# Shaping a minibinder against UPF0297 protein KGMB03357_05730

The target is UPF0297 protein KGMB03357_05730, or possibly one domain of it. Its binding site is a mostly helical surface of hydrophobic side chains bordered by polar and charged ones.

Target sequence: MANLHETQYFGRLEKEPENEAKRILMAVSNALREKGYNPVNQIVGYILSGDPTYITSYQNARVLIRKLERDELLEELVKDYLDRNE

Starting minibinder, 94 residues: SKKENKKELERFIKDVLKAVDEVEKEEDEEGIKEKGEEIMNELLEKYGESDDDEVDLARTIVAGIFLLGAEKGAKSLKKAKALLKKIQKAVKKQ

Backbone model:
Amino acid sequence: MANLHETQYFGRLEKEPENEAKRILMAVSNALREKGYNPVNQIVGYILSGDPTYITSYQNARVLIRKLERDELLEELVKDYLDRNE
Amino acid sequence: SKKENKKELERFIKDVLKAVDEVEKEEDEEGIKEKGEEIMNELLEKYGESDDDEVDLARTIVAGIFLLGAEKGAKSLKKAKALLKKIQKAVKKQ
Repeated sequence: MANLHETQYFGRLEKEPENEAKRILMAVSNALREKGYNPVNQIVGYILSGDPTYITSYQNARVLIRKLERDELLEELVKDYLDRNE
Repeated sequence: SKKENKKELERFIKDVLKAVDEVEKEEDEEGIKEKGEEIMNELLEKYGESDDDEVDLARTIVAGIFLLGAEKGAKSLKKAKALLKKIQKAVKKQ
């Protein structure tokens, strides 16, 4: 049984094993959608330009998307997608 | 429909793989990057939004692989092509 003050890792891992990139992307996508944006267009715009202003500041989405480099974000998303669809 | 969404995703990936072949013809890294950005913008406009979150995720991944592959030149683009073909295969098996 994990220590309650140790980390949030145990709770997240126990409920649903998922990578940080997918968690970040889903949170960012939800924030963008709630602000009326097309999440795919905005996230691709960010990937294309490196310009974080494509990502709303709402719900700290801009801070979240910047936690990973663009290639790290994509690498983890690809692994997750293939693991779920192969 | 779910069948229609899958077919459009397959077509999108096929179009991106064709874009890899076109961009590979550019003479230098800057040409590869600029042509790649141009073609991807055209493709995203062509395909628009889907009503399926998983299709949207797949499009984001495919676009990102291509764009970052093109950004870093021909060697990186070749790696991107291999990965795009792997995703294409996974989509076809659905």

Every structure and outcome here is computed, and none rests on a binding measurement. Each design mutates the incumbent, the best binder so far, and is compared with it. Mutations carry forward only when their design becomes the incumbent.

## 1. A90R

Problem: Binder A90, in helix 4, only grazes target L82, N85 and E86. What does A90R do?

Solution: It is predicted to be very harmful. The binder can no longer be placed reliably, so no contacts explain the result. Arginine may be too large here.

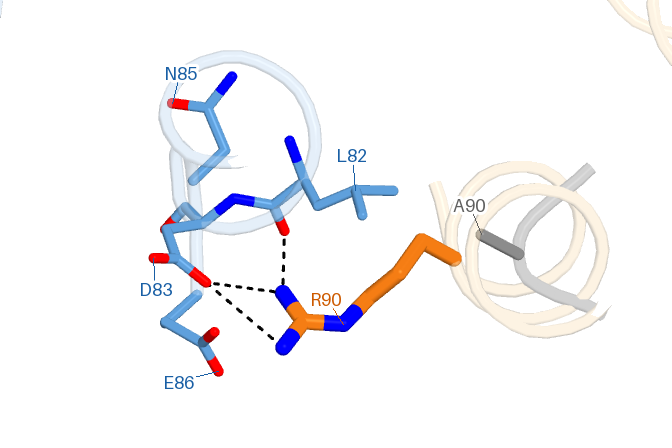
A90R beside target L82, D83, N85 and E86, with the old side chain gray, the new one orange and target residues blue. The close-ups each come from a single predicted structure, whose polar contacts are dashed; only those that persist from model to model count as bonds in the text.

## 2. K86E

Problem: Binder K86, also in helix 4, brushes target L82 and E86. How does the charge reversal K86E fare?

Solution: The design comes out far behind in the prediction, with no dependable pose. The new glutamate probably repels target E86.

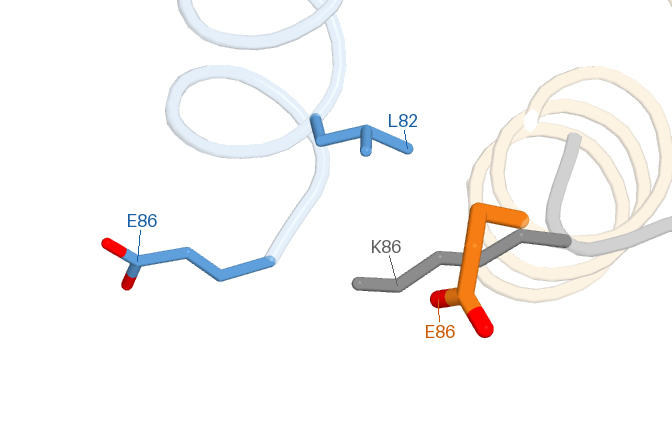
K86E with target L82 and E86.

## 3. K86R

Problem: K86R keeps the positive charge of the binder lysine lying loosely against target L82 and E86. Does the swap matter?

Solution: It is predicted to be very helpful, and this design becomes the incumbent. Binder R86 forms a salt bridge with target E86. Arginine's long reach and broad guanidinium group likely engage the carboxylate better than lysine does.

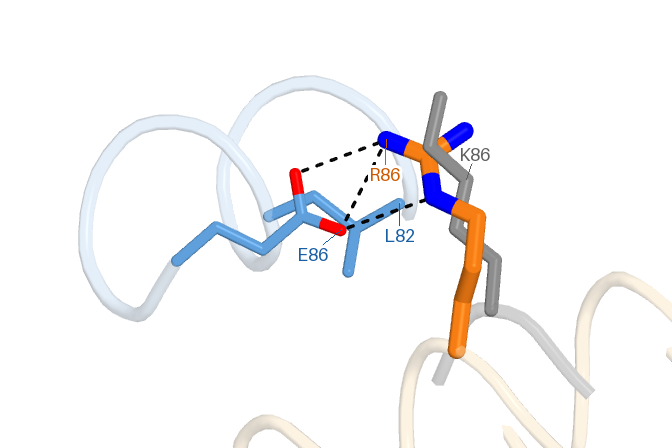
K86R with target L82 and E86.

## 4. A58L

Problem: Binder A58, in helix 3, rests against target Y81. What follows from enlarging it with A58L?

Solution: The prediction puts this design behind. L58 still meets target Y81, but binder E54 loses its contacts with target Y81, R84 and N85. Binder E54 and L57 now engage target K22, suggesting that the extra bulk displaces neighboring interactions.

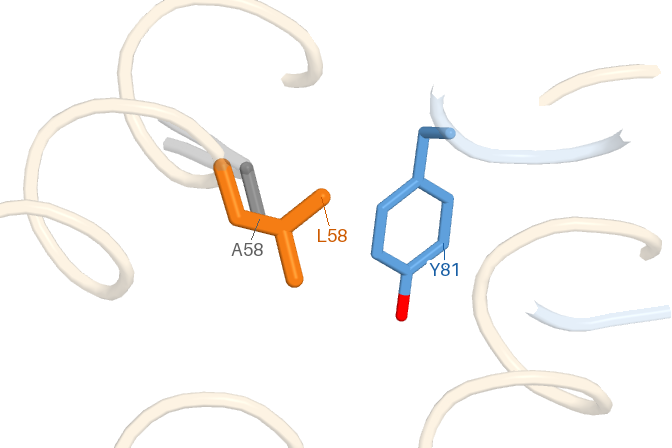
A58L with target Y81.

## 5. I61F/A63R

Problem: In helix 3, binder I61 lies against target L77, V78 and Y81, and binder A63 against target V44. How does I61F/A63R compare?

Solution: The pair is predicted to be harmful. F61 adds target L74, while R63 leaves target V44 and only skims L48. The binder shifts, and its E37, L44 and E54 lose packing contacts. Crowding is plausible, though either mutation could be responsible.

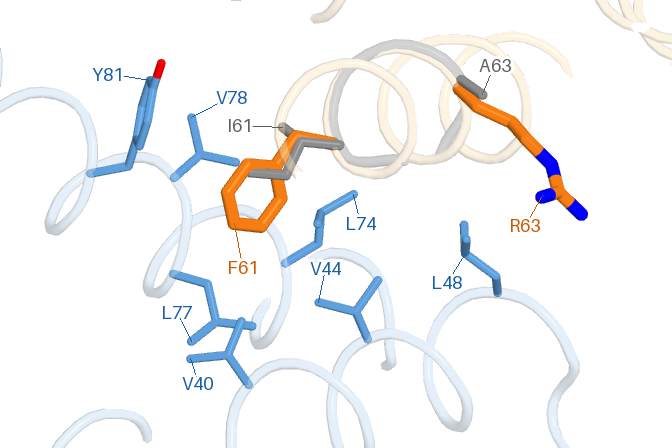
I61F/A63R with target V44, L48, L74, L77, V78 and Y81, the old binder overlaid on the new pose.

## 6. E8M/E29D

Problem: Binder E8 in helix 1 and E29 in helix 2 make no lasting contact with the target. What is the effect of E8M/E29D?

Solution: The design comes out ahead in the prediction, so both mutations join K86R in the incumbent. Neither new residue holds a target contact, although binder I65 gains packing with target L74, and binder L68 with target D71. The contacts do not reveal why, or which mutation matters.

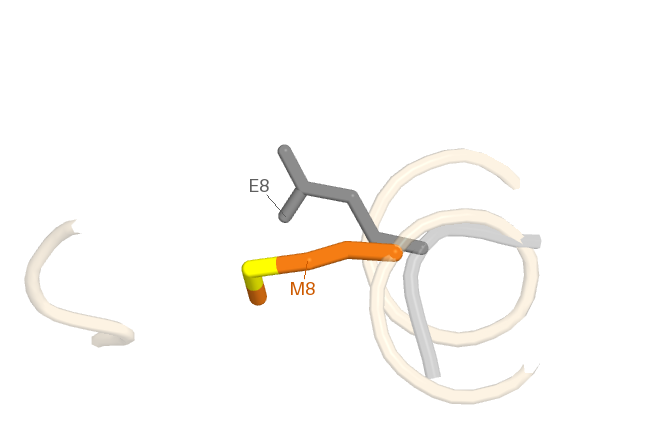
E8M, with no target residue near enough to draw.

## 7. K7R/A58L

Problem: Binder K7, in helix 1, has no regular target partner, while binder A58 touches target Y81. What happens with K7R/A58L?

Solution: This combination is predicted to be very harmful. L58 stays on target Y81, but the binder moves: its D53, L57 and T60 gain contacts as its E37, L44 and E49 lose them. Design 4 makes the leucine the likelier cause.

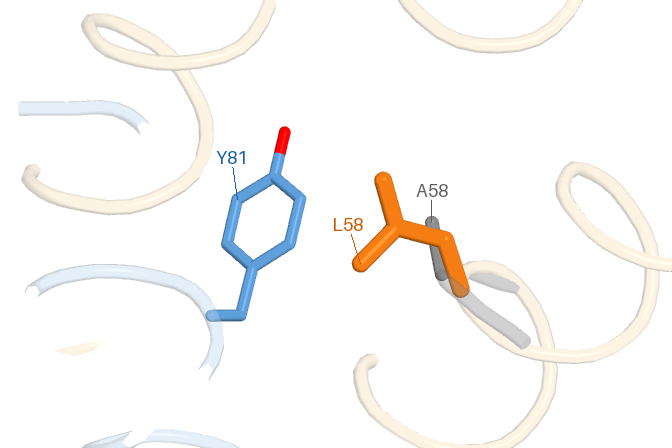
A58L with target Y81, the old binder overlaid on the new pose.

## 8. L68I/G69A

Problem: In helix 3, binder L68 nestles among target I47, R70, D71 and L74, while its neighbor G69 has no stable target contact. Where does L68I/G69A land?

Solution: It comes out far behind in the prediction. I68 keeps target R70 and L74 but loses I47 and D71, and A69 adds no contact. Isoleucine may fit less well, though this pair cannot separate the mutations.

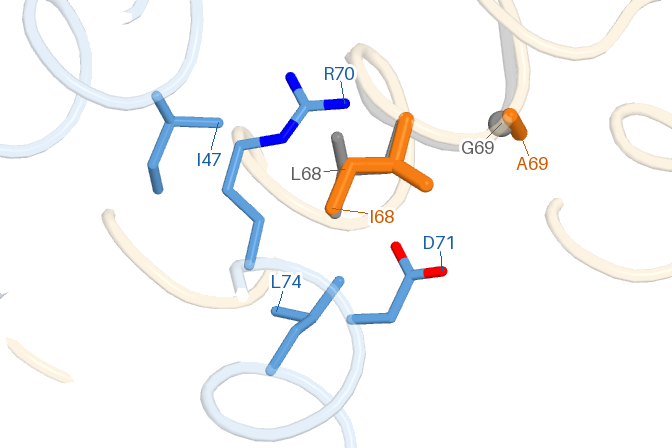
L68I/G69A with target I47, R70, D71 and L74.

## 9. K72H/R86N

Problem: Binder K72, in helix 3, forms a salt bridge with target D71, as binder R86 does with target E86. What does K72H/R86N do?

Solution: Together the mutations are predicted to be very harmful, and no reliable pose emerges. Both replacements are shorter and largely uncharged, so they probably give up the salt bridges.

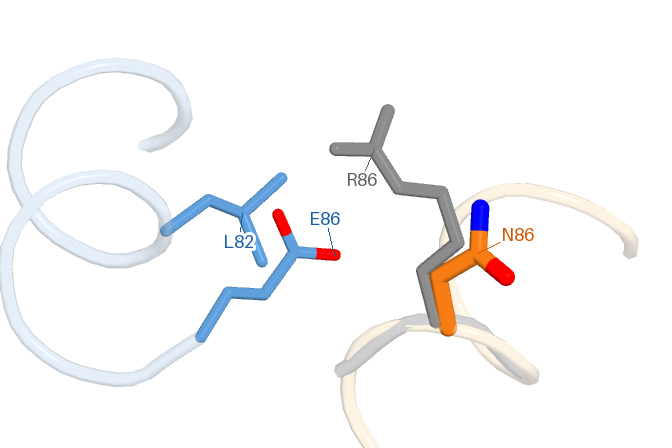
R86N with target L82 and E86, the variant overlaid on the earlier pose.

## 10. E54D/R86A

Problem: Binder E54, in helix 3, leans on target Y81, pairs with the charge of R84 and hydrogen-bonds to N85. Binder R86 bridges to target E86. How does E54D/R86A fare?

Solution: The design falls far behind in the prediction, and its placement is uncertain. Aspartate keeps the charge but may not reach the same partners, while alanine cannot form a salt bridge. Their separate costs are unknown.

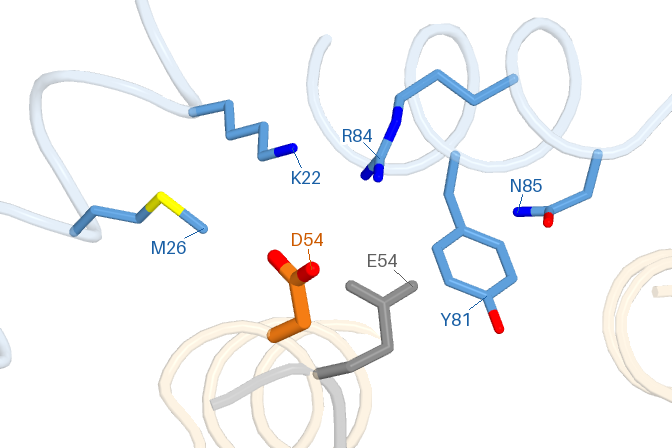
E54D with target K22, M26, Y81, R84 and N85.

## 11. L57V/R86K

Problem: Binder L57, in helix 3, contacts target M26, and binder R86 pairs with target E86. What comes of the conservative pair L57V/R86K?

Solution: It is predicted to be very harmful, leaving no trustworthy pose. Restoring lysine presumably undoes the gain of design 3, and the shorter valine may lose packing too.

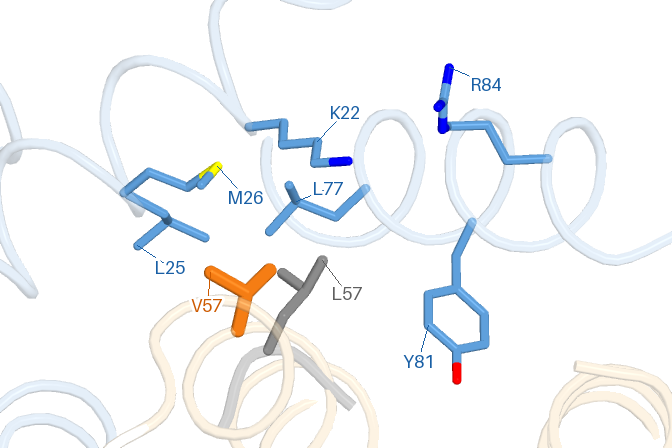
L57V with target K22, L25, M26, L77, Y81 and R84.

## 12. L68I

Problem: Binder L68 touches target I47, R70, D71 and L74. What does L68I do alone?

Solution: It comes out far behind in the prediction. I68 keeps every partner except target I47. Since the side chains are isomers, shape is the likely issue: isoleucine branches nearer the backbone and suits helices less well. This mutation could account for design 8 without G69A.

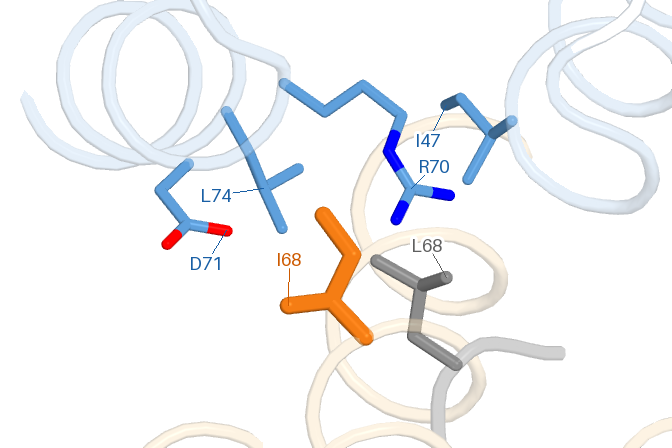
L68I with target I47, R70, D71 and L74.

## 13. A58L

Problem: Binder A58 still lies against target Y81. How does A58L behave now that the incumbent carries E8M/E29D?

Solution: Here it is predicted to be very harmful. L58 keeps target Y81, but binder E54 again trades target Y81, R84 and N85 for K22. New packing by binder D53 and L57 apparently cannot compensate. The repetition suggests that position 58 has little spare room.

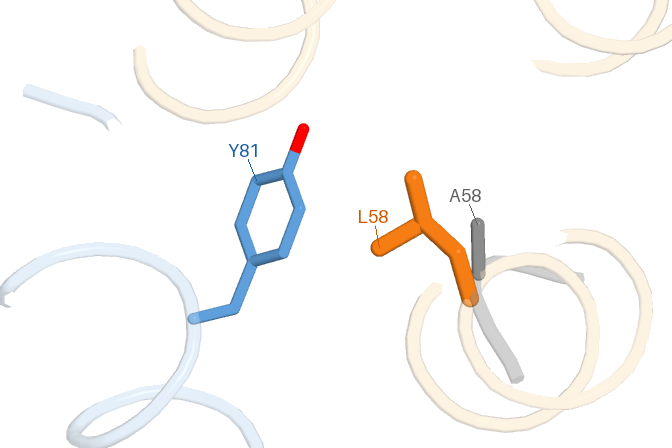
A58L beside target Y81.

## 14. E37R/E54F

Problem: Binder E37, in helix 2, rests on target L48, and binder E54 engages target Y81, R84 and N85. What results from E37R/E54F?

Solution: The prediction leaves this design far behind, without a settled pose. Phenylalanine cannot supply glutamate's salt bridge or hydrogen bond, a plausible cause, but the charge reversal at 37 may also contribute.

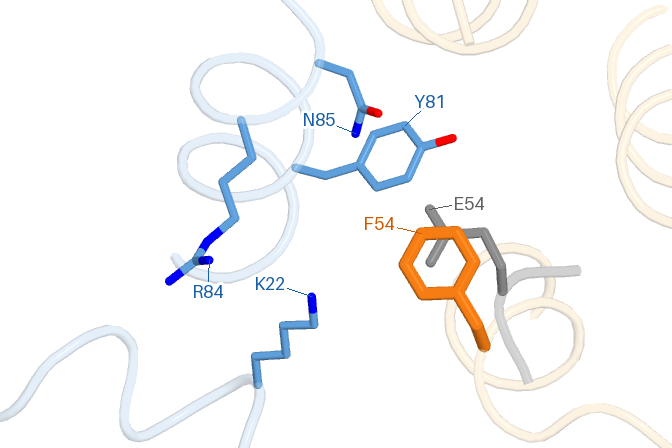
E54F with target K22, Y81, R84 and N85.

## 15. E49Y/A63L

Problem: Binder loop residue E49 touches target N38, and binder A63 touches target V44. How does E49Y/A63L compare?

Solution: These mutations are predicted to be very harmful together. Y49 only grazes target V44, L63 has no lasting partner, and binder E37, L44 and E54 lose packing. Design 5 showed those same losses, hinting that bulk at 63 is disruptive, though neither design isolates it.

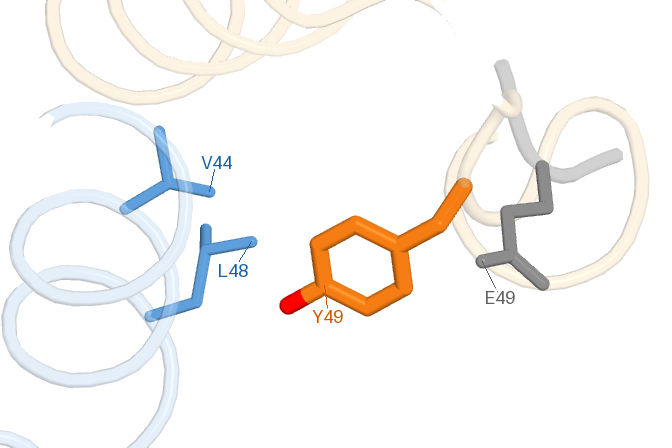
E49Y with target V44 and L48, the old binder overlaid on the new pose.

## 16. N41L/R86M

Problem: Binder N41, in helix 2, lightly brushes target L48, while binder R86 pairs with target E86. What does the hydrophobic pair N41L/R86M do?

Solution: It comes out far behind in the prediction, and the binder's position is unresolved. Methionine is long but uncharged, so a lost salt bridge is the likely cost. The effect of N41L remains unknown.

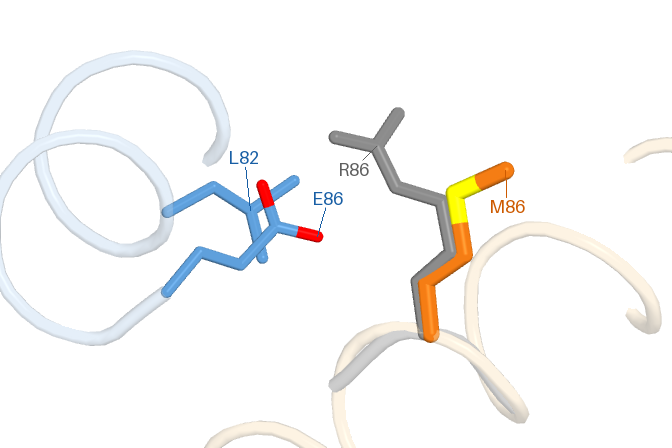
R86M with target L82 and E86, the variant overlaid on the earlier pose.

## 17. E49K/I61L

Problem: Binder E49 lies against target N38, and binder I61 against target L77, V78 and Y81. What happens with E49K/I61L?

Solution: The pair is predicted to be helpful and enters the incumbent. K49 hydrogen-bonds to target N41, and L61 keeps the same partners. The pose changes: binder D53 gains target N38 and V40, and binder T60 gains target V44. Binder E37, L44 and D53 give up target L48, V44 and R33, respectively. Helix 3 may sit better this way, but neither mutation can be credited alone.

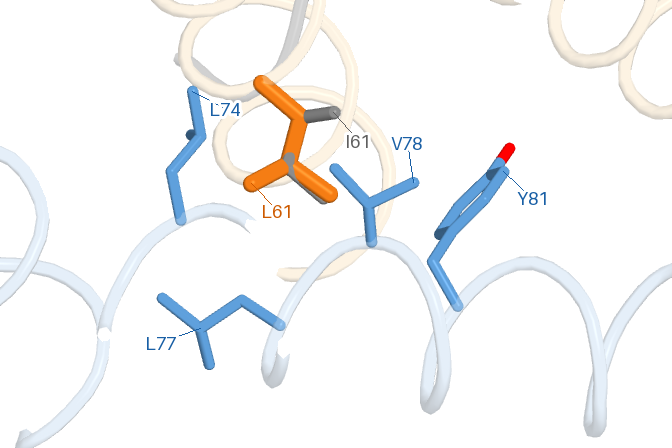
I61L with target L74, L77, V78 and Y81, the old binder overlaid on the new pose.

## What the target wants from a binder

Design 17 is the best overall. It carries E8M/E29D/E49K/I61L/K86R and comes out far ahead of the start in the prediction, with a confidently modelled interface.

Final sequence: SKKENKKMLERFIKDVLKAVDEVEKEEDDEGIKEKGEEIMNELLEKYGKSDDDEVDLARTLVAGIFLLGAEKGAKSLKKAKALLKRIQKAVKKQ

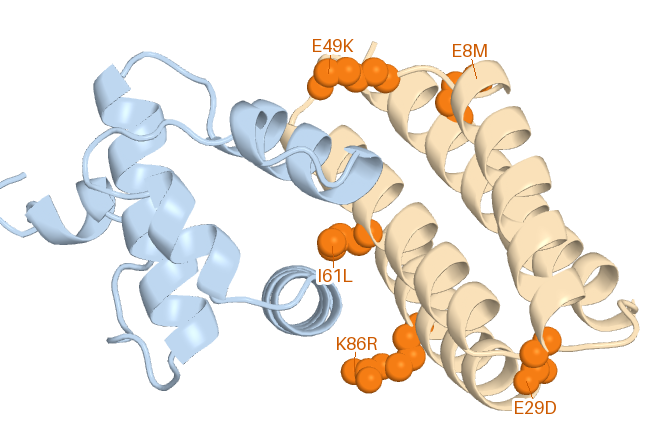
The final complex, with the target pale blue, the binder pale orange and side chains that differ from the start as orange spheres.

The predictions favor an aliphatic core on binder helices 3 and 4. Binder L61, I65 and L83 gather around target V78, binder L68 meets target D71 and L74, and binder T60 covers target V44, I47 and L48. Shape appears to matter: leucine is preferred to isoleucine at 68, and a small alanine to leucine at 58, opposite target Y81.

Around that core, the predictions favor long, complementary polar side chains. The clearest case is arginine at binder position 86, facing target E86. The best design also pairs binder E54 with target R84 and N85, binder K72 with target D71, and binder K49 with target N41, though these positions were only mutated alongside others. Binder Q94, never varied, hydrogen-bonds to target Y81 and N85.

The predictions disfavor A58L, L68I, A90R and replacing binder R86, with an acid there faring far worse even than lysine. More tentatively, they argue against enlarging binder A63 or shortening or neutralizing binder E54 and K72.